The target is a cyclophilin-like domain-containing protein from Pasteurellaceae.

Target sequence: MNVKITLDSGVYSATLANNPTSQSFWQQLPVTSTLDNYGSNEKVVYLKEKLSTQNAPVAYTGKTGDIAYYAPWGNIAMFLDKGPYAPGLIYMGKFNGDLTALSQSTQIKFERAE

Starting antibody Fv, numbered sequentially along each chain: VH: QVQLQESGPGLVKPSETLSLTCTVSGFSISGYRWHWVRQAPGKGLEWLGVIPKPSLAHYNTPFTSRLTISVDTSKNQFSLKLSSVTAADTAVYYCAREDDYLIVHWGQGTLVTVSS VL: EIVLTQSPDFQSVTPKEKVTITCRASQSVELFLHWYQQKPDQSPKLLIKHASILQSGIPSRFSGSGSGTDFTLTINSLEAEDAATYYCQQNKTGQLTFGQGTKLEIK

Backbone model:
Amino acid sequence: MNVKITLDSGVYSATLANNPTSQSFWQQLPVTSTLDNYGSNEKVVYLKEKLSTQNAPVAYTGKTGDIAYYAPWGNIAMFLDKGPYAPGLIYMGKFNGDLTALSQSTQIKFERAE
Amino acid sequence: QVQLQESGPGLVKPSETLSLTCTVSGFSISGYRWHWVRQAPGKGLEWLGVIPKPSLAHYNTPFTSRLTISVDTSKNQFSLKLSSVTAADTAVYYCAREDDYLIVHWGQGTLVTVSS
Amino acid sequence: EIVLTQSPDFQSVTPKEKVTITCRASQSVELFLHWYQQKPDQSPKLLIKHASILQSGIPSRFSGSGSGTDFTLTINSLEAEDAATYYCQQNKTGQLTFGQGTKLEIK
């Protein structure tokens, strides 16, 4: 599933995996939100509705460029660098754009791409 | 190294509002999740709530009607207000920072006594 | 609400002994179970994260195990400085809870 991502500096793309969590996010699109920092290695988006955790693995370690869902808080996590091992973190896909642009942005819009 | 320091009145009268401030040093308050935890004398730890950014606080369910957690980024502080206090609210109050999704950095704690 | 029940509430222990503390959750918390140490008049300190992962700077005599509903903290050769109260804590949900605590004292 291809997603169009609008940041402060421009338009970029992401590729979502085919899993229940990513599919539930796809059904909520478009999503516009603030893009907040979490630590030095993540940008986060707090969703109004929680995503499905059906069949999700218990945990994983976020990698640079990953888009993930953190179930306990109901946020999207976009990794600028390697994250910690985190139970409740569910892989959703990859950001295909410029990580510096992501790091510097304060707003984000996700839209279904053709 | 992040340092957290609680401050506020040590004595609060019943039915009034308990008000505490946590001053953060060494790090910007923006971009982290900040918790309040309390401990009644001789008792266990009780989580009160968390605030990841201004206007987005999440509270322990029993406290939702009485508790407000807020952030003042210009002062690098976050705060707790607990209304309509009783003797059961007498406790040491800790502020804390979440690191990698876990509460890791704790303030020293401040005792608040609710008494006439 | 997820209730965490620790056992024992209190234990008097001898240095160099192996000490085991248990935590039972009222429903599965998977691996979202963590252990804290609180020495007298001090703030809590994270010891073990995600049931079994040692926090940086914690001595290797501490270990944790379990998943789901049953968890164990082990101190493999107790030292005098380990006299403290130990708490399990879960963050499976956005409603964090602590166990009631287990106090260890040196004989």
């Amino acid at each position: 599933m291809n997603v169009k991502i609008t940041l402060d500096s421009g338009v970029y793309s992401a590729t979502l995996a085919n899993n229940p969590t990513s599919q539930s996010f796809w059904q909520q699109l478009p999503v516009t939100s603030t893009l907040d920092n979490y630590g030095s290695n993540e940008k986060v988006v707090y969703l109004k509705e929680k995503l499905s955790t059906q069949n999700a693995p218990v945990a994983y370690t976020g990698k640079t460029g990953d888009i993930a869902y953190y179930a306990p808080w109901g946020n999207i996590a976009m990794f600028l660098d390697k994250g910690p091992y985190a139970p409740g973190l569910i892989y959703m896909g990859k950001f295909n754009g410029d990580l510096t642009a992501l790091s510097q942005s304060t707003q984000i819009k996700f839209e279904r791409a053709e | 190294q992040v340092q957290l320091q609680e401050s506020g009145p040590g004595l609060v009268k019943p039915s009034e509002t308990l008000s505490l401030t946590c001053t953060v040093s060494g790090f910007s308050i923006s971009g982290y999740r900040w918790h309040w935890v309390r401990q009644a004398p001789g008792k266990g730890l009780e989580w009160l709530g968390v605030i990841p950014k201004p206007s987005l606080a999440h509270y322990n369910t029993p406290f939702t009607s009485r508790l407000t957690i807020s952030v003042d980024t210009s002062k690098n502080q976050f705060s707790l207000k607990l209304s309509s206090v009783t003797a059961a609210d007498t406790a040491v109050y800790y502020c804390a920072r979440e690191d990698d999704y876990l509460i890791v950095h704790w303030g020293q704690g401040t005792l608040v006594t609710v008494s006439s | 609400e997820i209730v965490l029940t620790q056992s024992p509430d209190f234990q008097s222990v001898t240095p160099k002994e192996k000490v085991t503390i248990t935590c039972r959750a009222s429903q599965s918390v998977e691996l979202f179970l963590h252990w804290y140490q609180q020495k007298p008049d001090q703030s809590p300190k994270l010891l073990i994260k995600h049931a079994s992962i040692l926090q940086s700077g914690i001595p290797s005599r501490f270990s944790g195990s379990g998943s789901g509903t049953d968890f164990t903290l082990t101190i493999n050769s107790l030292e005098a400085e380990d006299a403290a109260t130990y708490y399990c804590q879960q963050n499976k949900t956005g409603q964090l809870t602590f166990g009631q605590g287990t106090k260890l004292e040196i004989k």

Every structure and binding effect described here is a computational prediction, not a measurement.

## Step 1: VH Glu98 to Trp

Binding-wise, the VH Glu98 to Trp variant is predicted to be impaired relative to the starting design. Glu98, in CDR-H3, lies against the target's Tyr38 and hydrogen-bonds to it. With tryptophan, no reliable bound structure emerges, perhaps because a bulky ring cannot stand in for a compact carboxylate.

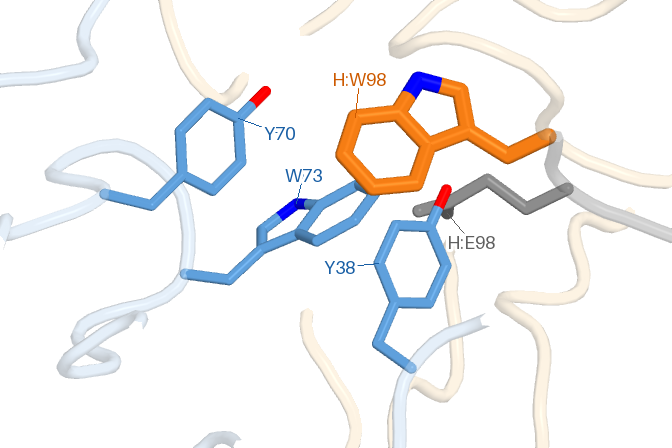
VH Glu98 (gray) to Trp (orange), with target Tyr38, Tyr70 and Trp73 in blue. Here and below, any dashes link polar atoms that lie close in one sampled model; some don't hold up in repeat predictions, and the text doesn't count them.

## Step 2: VH Arg33 to Glu

The binder is changed by VH Arg33 to Glu, and what follows for predicted binding is severe impairment. This CDR-H1 arginine rests against target Tyr38 and Trp73 while hydrogen-bonding to Tyr46 and Asn75. Glutamate is shorter, oppositely charged and has no donors on its side chain, which may explain why the variant cannot be placed with confidence.

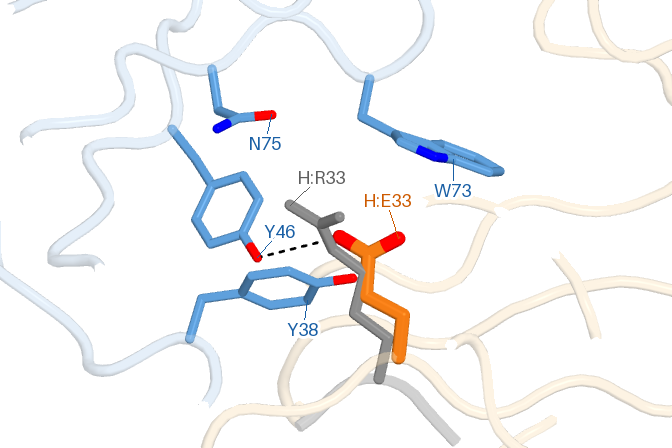
VH Arg33 to Glu, with target Tyr38, Tyr46, Trp73 and Asn75.

## Step 3: VH Tyr101 to Phe

With VH Tyr101 to Phe, predicted affinity drops sharply. Tyr101, in CDR-H3, nestles among target Tyr38, Tyr70, Pro84 and Ala86, with a backbone hydrogen bond to Tyr38 and a hydrogen bond to Glu42. Phenylalanine lacks only the hydroxyl, yet yields no dependable complex, suggesting that the bond to Glu42 matters greatly.

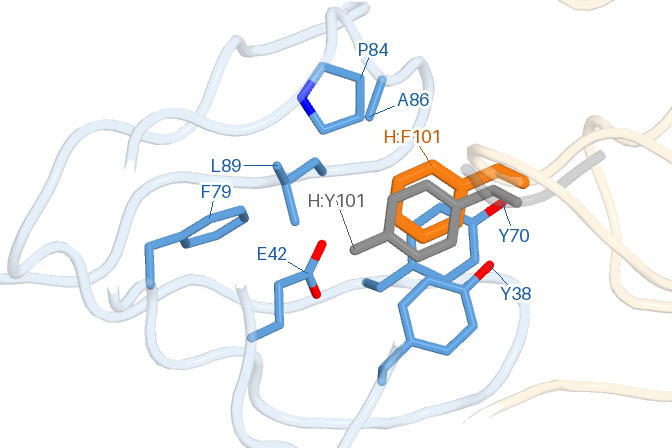
VH Tyr101 to Phe, among target residues including Tyr38, Glu42, Tyr70, Pro84 and Ala86.

## Step 4: VH Glu98 to Asp

The VH Glu98 to Asp mutation seems to do little to computed binding. Aspartate gives up the packing against target Tyr38 but keeps the hydrogen bond, and VH Asp100 adds a backbone hydrogen bond to that tyrosine. A shorter acid apparently does the same job. The running best keeps glutamate.

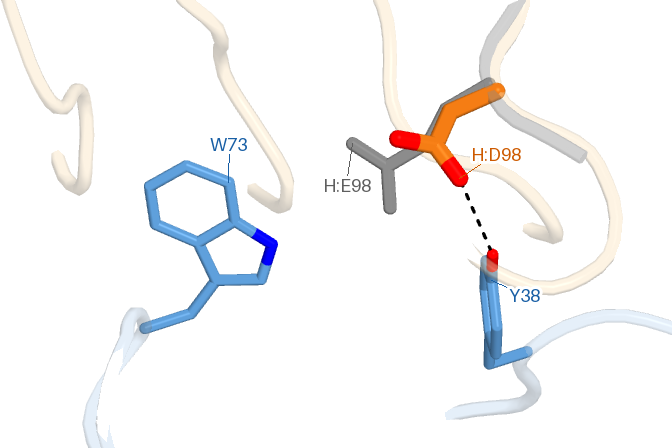
VH Glu98 to Asp, with target Tyr38 and Trp73.

## Step 5: VH Tyr101 to Asp

The mutant VH Tyr101 to Asp is predicted to be strongly affinity-reducing. Its position on the target is uncertain, so the explanation rests on chemistry: aspartate removes the ring that lay against target Tyr38 and Tyr70, and would probably bring a negative charge near Glu42.

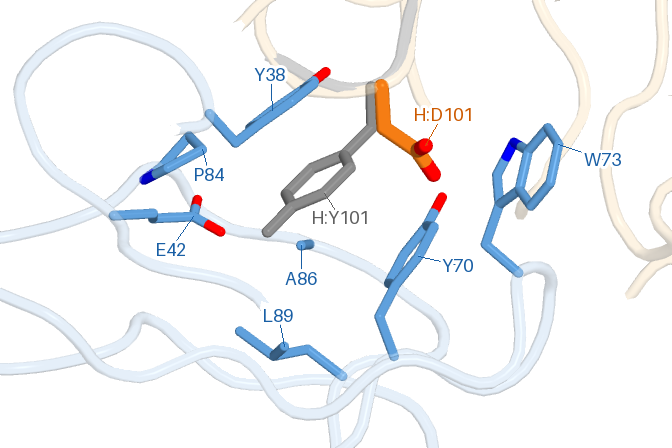
VH Tyr101 to Asp, laid onto the earlier design's pose, with target residues including Tyr38, Glu42 and Tyr70.

## Step 6: VL Gly94 to Ser

As for VL Gly94 to Ser, the antibody ends up with better predicted binding. Glycine and serine alike only graze target Pro72 from this CDR-L3 position, and VH Tyr101 loses its packing against target Pro84, so the contacts do not explain the gain. Serine is less flexible and might steady the loop. This variant becomes the running best.

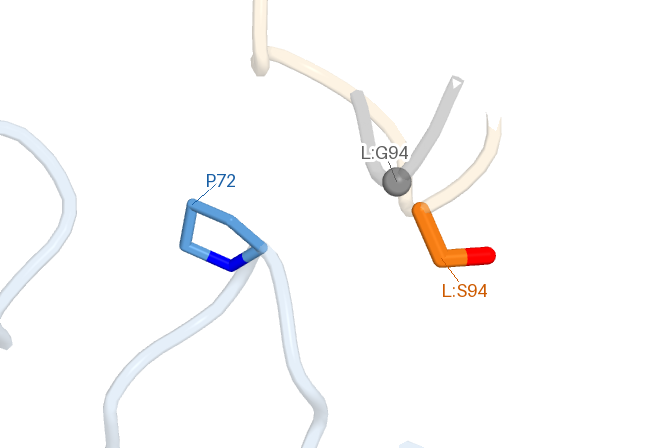
VL Gly94 to Ser, with target Pro72.

## Step 7: VL Lys92 to Asn

In modelled binding, the VL Lys92 to Asn variant is impaired. The mutation removes a positive charge from CDR-L3, but either side chain merely brushes target Pro72, leaving no evident cause at the interface. Lysine stays.

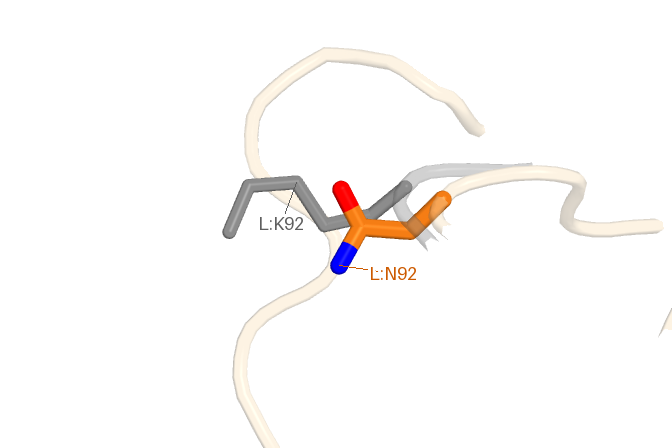
VL Lys92 to Asn, with no target residue near enough to draw.

## Step 8: VL Leu31 to Trp

The running best is changed by VL Leu31 to Trp, and weaker predicted binding follows. Leucine, in CDR-L1, touches both Val58 and Pro87 of the target, while tryptophan keeps only Val58. A branched aliphatic side chain may fit between these nonpolar loop residues better than a broad, rigid ring.

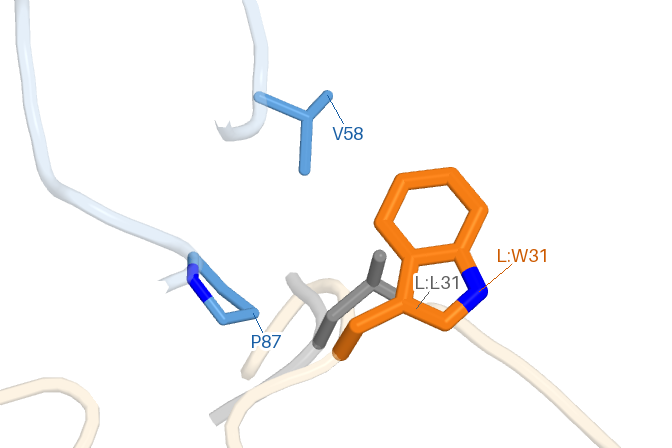
VL Leu31 to Trp, with target Val58 and Pro87.

## Step 9: VH Glu98 to Phe

When VH Glu98 to Phe is made, computed affinity falls steeply. Phenylalanine has no polar group to take over the hydrogen bond to target Tyr38, and the variant finds no convincing way to sit on the target. Like tryptophan, it probably puts bulk where an acceptor is needed.

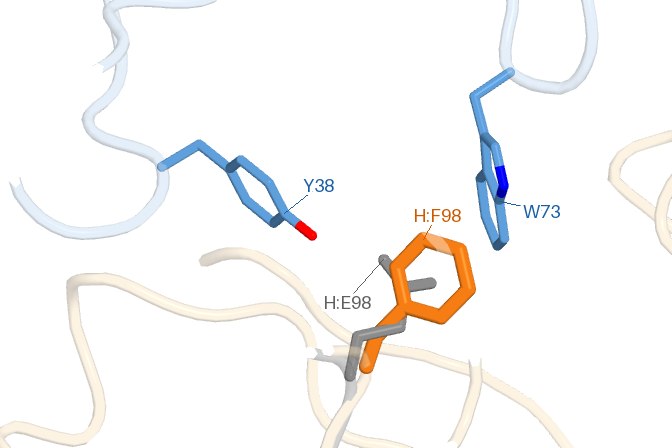
VH Glu98 to Phe, with target Tyr38 and Trp73.

## Step 10: VH Glu98 to Thr

The VH Glu98 to Thr mutation seems to hurt predicted binding badly. The bound arrangement is again uncertain, so the hydrogen bond to target Tyr38 cannot be traced. Threonine is small and polar, so excess bulk cannot explain every loss here. Since only aspartate matches glutamate, the likely requirement is the carboxylate itself.

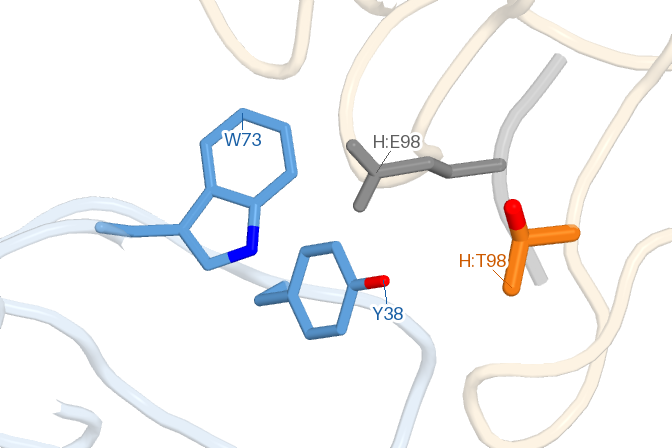
VH Glu98 to Thr, with target Tyr38 and Trp73.

## Step 11: VH Pro52 to Leu

The prediction classes VH Pro52 to Leu as strongly affinity-enhancing. Proline, in CDR-H2, meets only target Tyr46, whereas leucine reaches Trp73 as well. VH Lys53 also settles back against target Tyr46, and VH Tyr101 against target Pro84. The longer hydrophobic side chain plausibly fills space between the aromatic rings and seats the heavy chain more snugly. VH Leu52 joins VL Ser94 in the running best.

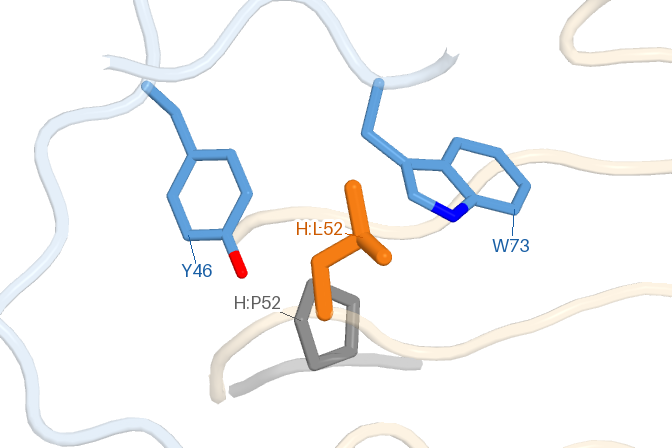
VH Pro52 to Leu, with target Tyr46 and Trp73.

## Step 12: VL Ser94 to Tyr

As for VL Ser94 to Tyr, the antibody is expected to bind far worse. Serine by now lies against target Trp73, and tyrosine does too. Elsewhere, VH Lys53 loses its packing against target Tyr46, as does VH Tyr101 against target Glu42 and Pro84. The large ring may act as a wedge that shifts the heavy chain.

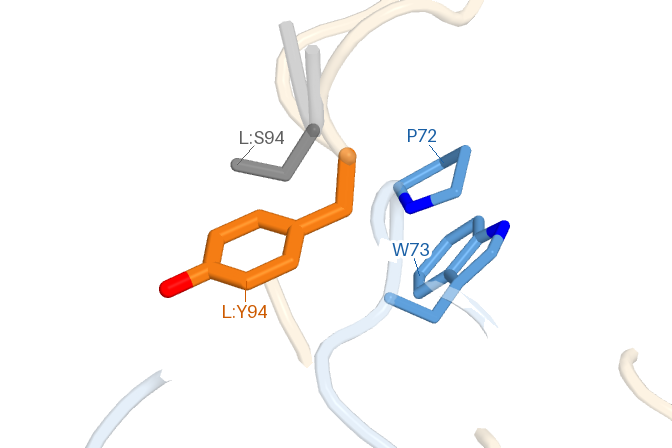
VL Ser94 to Tyr, with target Pro72 and Trp73.

## Step 13: VH Arg33 to Gly

Binding-wise, the VH Arg33 to Gly variant is computed to be heavily impaired. Glycine loses the hydrogen bonds to target Tyr46 and Asn75 and scarcely reaches Tyr38. VH His35, Glu98 and Tyr101 pick up contacts with target Trp73, but Tyr101 stops packing against target Glu42, Pro84 and Ala86. The interface appears to rearrange around the gap without making up for it.

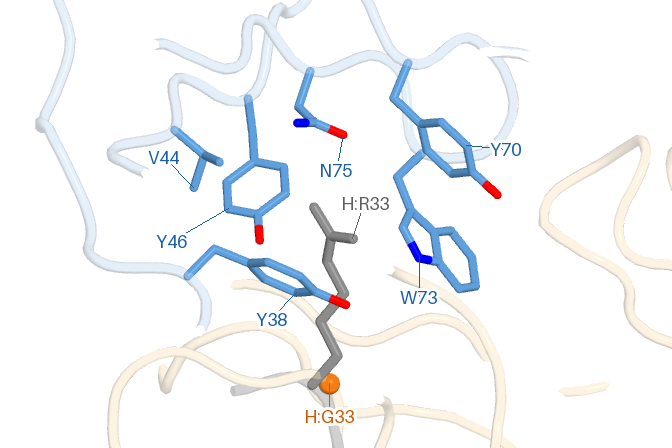
VH Arg33 to Gly, with target residues including Tyr38, Tyr46, Trp73 and Asn75.

## Step 14: VH Arg33 to Tyr

The binder is changed by VH Arg33 to Tyr, and a large predicted loss of binding follows. Tyrosine leans on target Tyr38 and Tyr46 and hydrogen-bonds to the latter, but misses Asn75 and Trp73. VH Leu52 loses touch with that tryptophan too. Filling the space seems insufficient without arginine's reach, charge and hydrogen-bond donors.

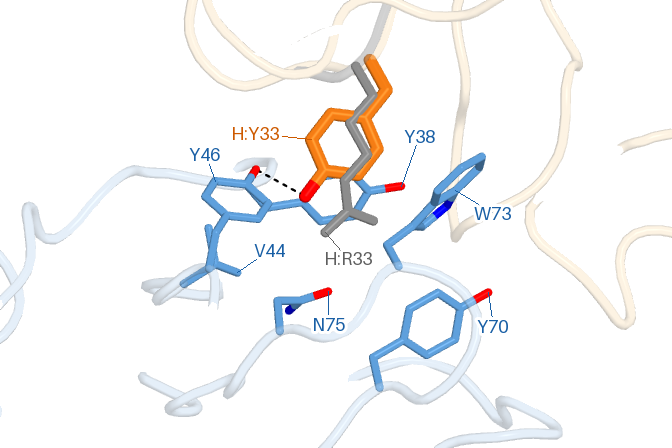
VH Arg33 to Tyr, with target residues including Tyr38, Tyr46, Trp73 and Asn75.

## Step 15: VL Phe32 to Asn

With VL Phe32 to Asn, predicted affinity climbs. Phenylalanine, in CDR-L1, covers target Pro72, Pro87 and Gly88. Asparagine stays against Pro87 and hydrogen-bonds to its backbone. Meanwhile VL Glu30 meets target Val58, VL His50 hydrogen-bonds to the backbone of target Tyr85, and VH Glu98 hydrogen-bonds to target Trp73. A smaller residue may let the surfaces draw closer. The mutation is carried into the running best.

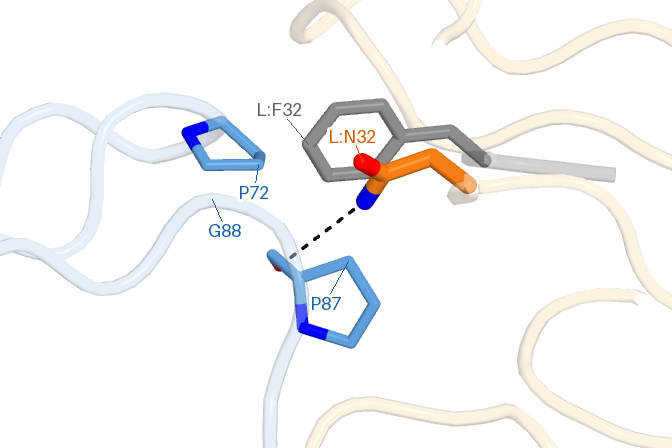
VL Phe32 to Asn, with target Pro72, Pro87 and Gly88.

## Step 16: VL Asn32 to Ser

The VL Asn32 to Ser mutation seems to leave modelled binding about where it was. Serine only skims target Pro87 and loses the hydrogen bond there. The bonds from VL Asn91 to target Tyr70 and from VL Ser94 to target Pro72 also disappear. That this costs so little suggests the previous gain owes more to replacing the bulky phenylalanine than to asparagine's hydrogen bond. Asparagine stays.

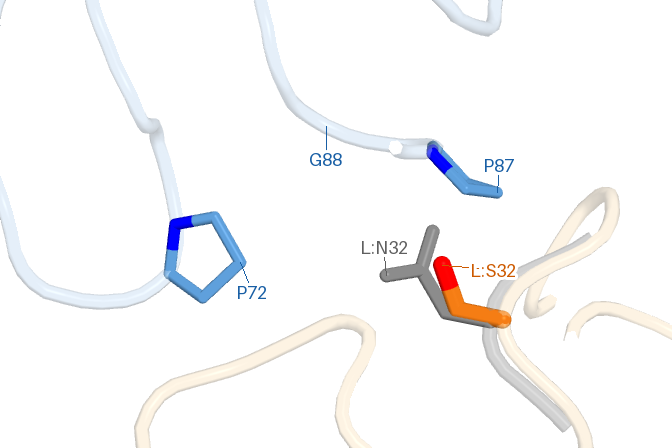
VL Asn32 to Ser, with target Pro72, Pro87 and Gly88.

## Step 17: VH Tyr32 to Ala

The mutant VH Tyr32 to Ala is predicted to be roughly affinity-neutral. This CDR-H1 tyrosine rests on target Gly39, while alanine makes only glancing contact with target Asn37 and Tyr38. The ring appears to contribute little, though the running best retains it.

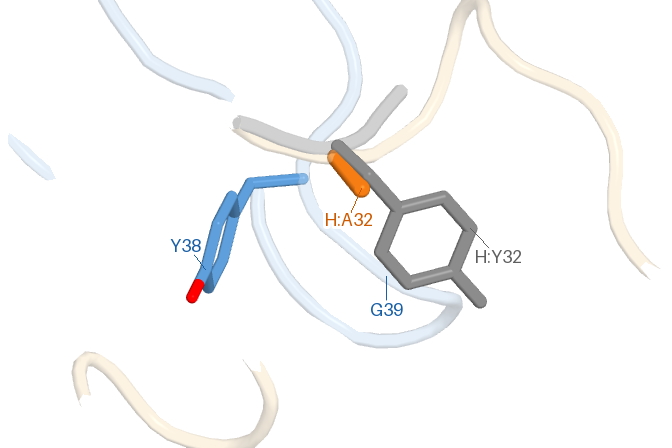
VH Tyr32 to Ala, with target Tyr38 and Gly39.

## The final design and what the target wants

The best design overall comes from step 15 and combines VH Pro52 to Leu, VL Phe32 to Asn and VL Gly94 to Ser. It is predicted to bind far better than the starting design, and its interface is modelled with confidence.

Final sequence: VH: QVQLQESGPGLVKPSETLSLTCTVSGFSISGYRWHWVRQAPGKGLEWLGVILKPSLAHYNTPFTSRLTISVDTSKNQFSLKLSSVTAADTAVYYCAREDDYLIVHWGQGTLVTVSS VL: EIVLTQSPDFQSVTPKEKVTITCRASQSVELNLHWYQQKPDQSPKLLIKHASILQSGIPSRFSGSGSGTDFTLTINSLEAEDAATYYCQQNKTSQLTFGQGTKLEIK

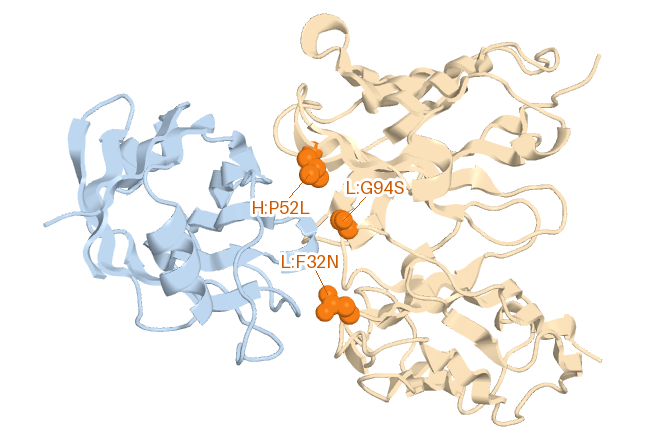
The final complex, with the target in pale blue, the binder in pale orange and the side chains that differ from the start as orange spheres.

The predictions favor a heavy chain that meets the target's aromatic residues with specific polar groups. That means arginine at VH 33, spanning target Tyr38, Tyr46, Trp73 and Asn75; glutamate or aspartate at VH 98, hydrogen-bonding to target Tyr38; and tyrosine at VH 101, with its hydroxyl available to target Glu42.

Around this core, they favor leucine at VH 52 to bridge target Tyr46 and Trp73, a small polar residue at VL 32 beside target Pro87, and serine at VL 94. The ring at VH 32 looks dispensable, while lysine fares better than asparagine at VL 92 for reasons the contacts leave open.

They argue against replacing VH Arg33 or Tyr101, removing the acid at VH 98, or placing large aromatic side chains at VL 31, 32 or 94.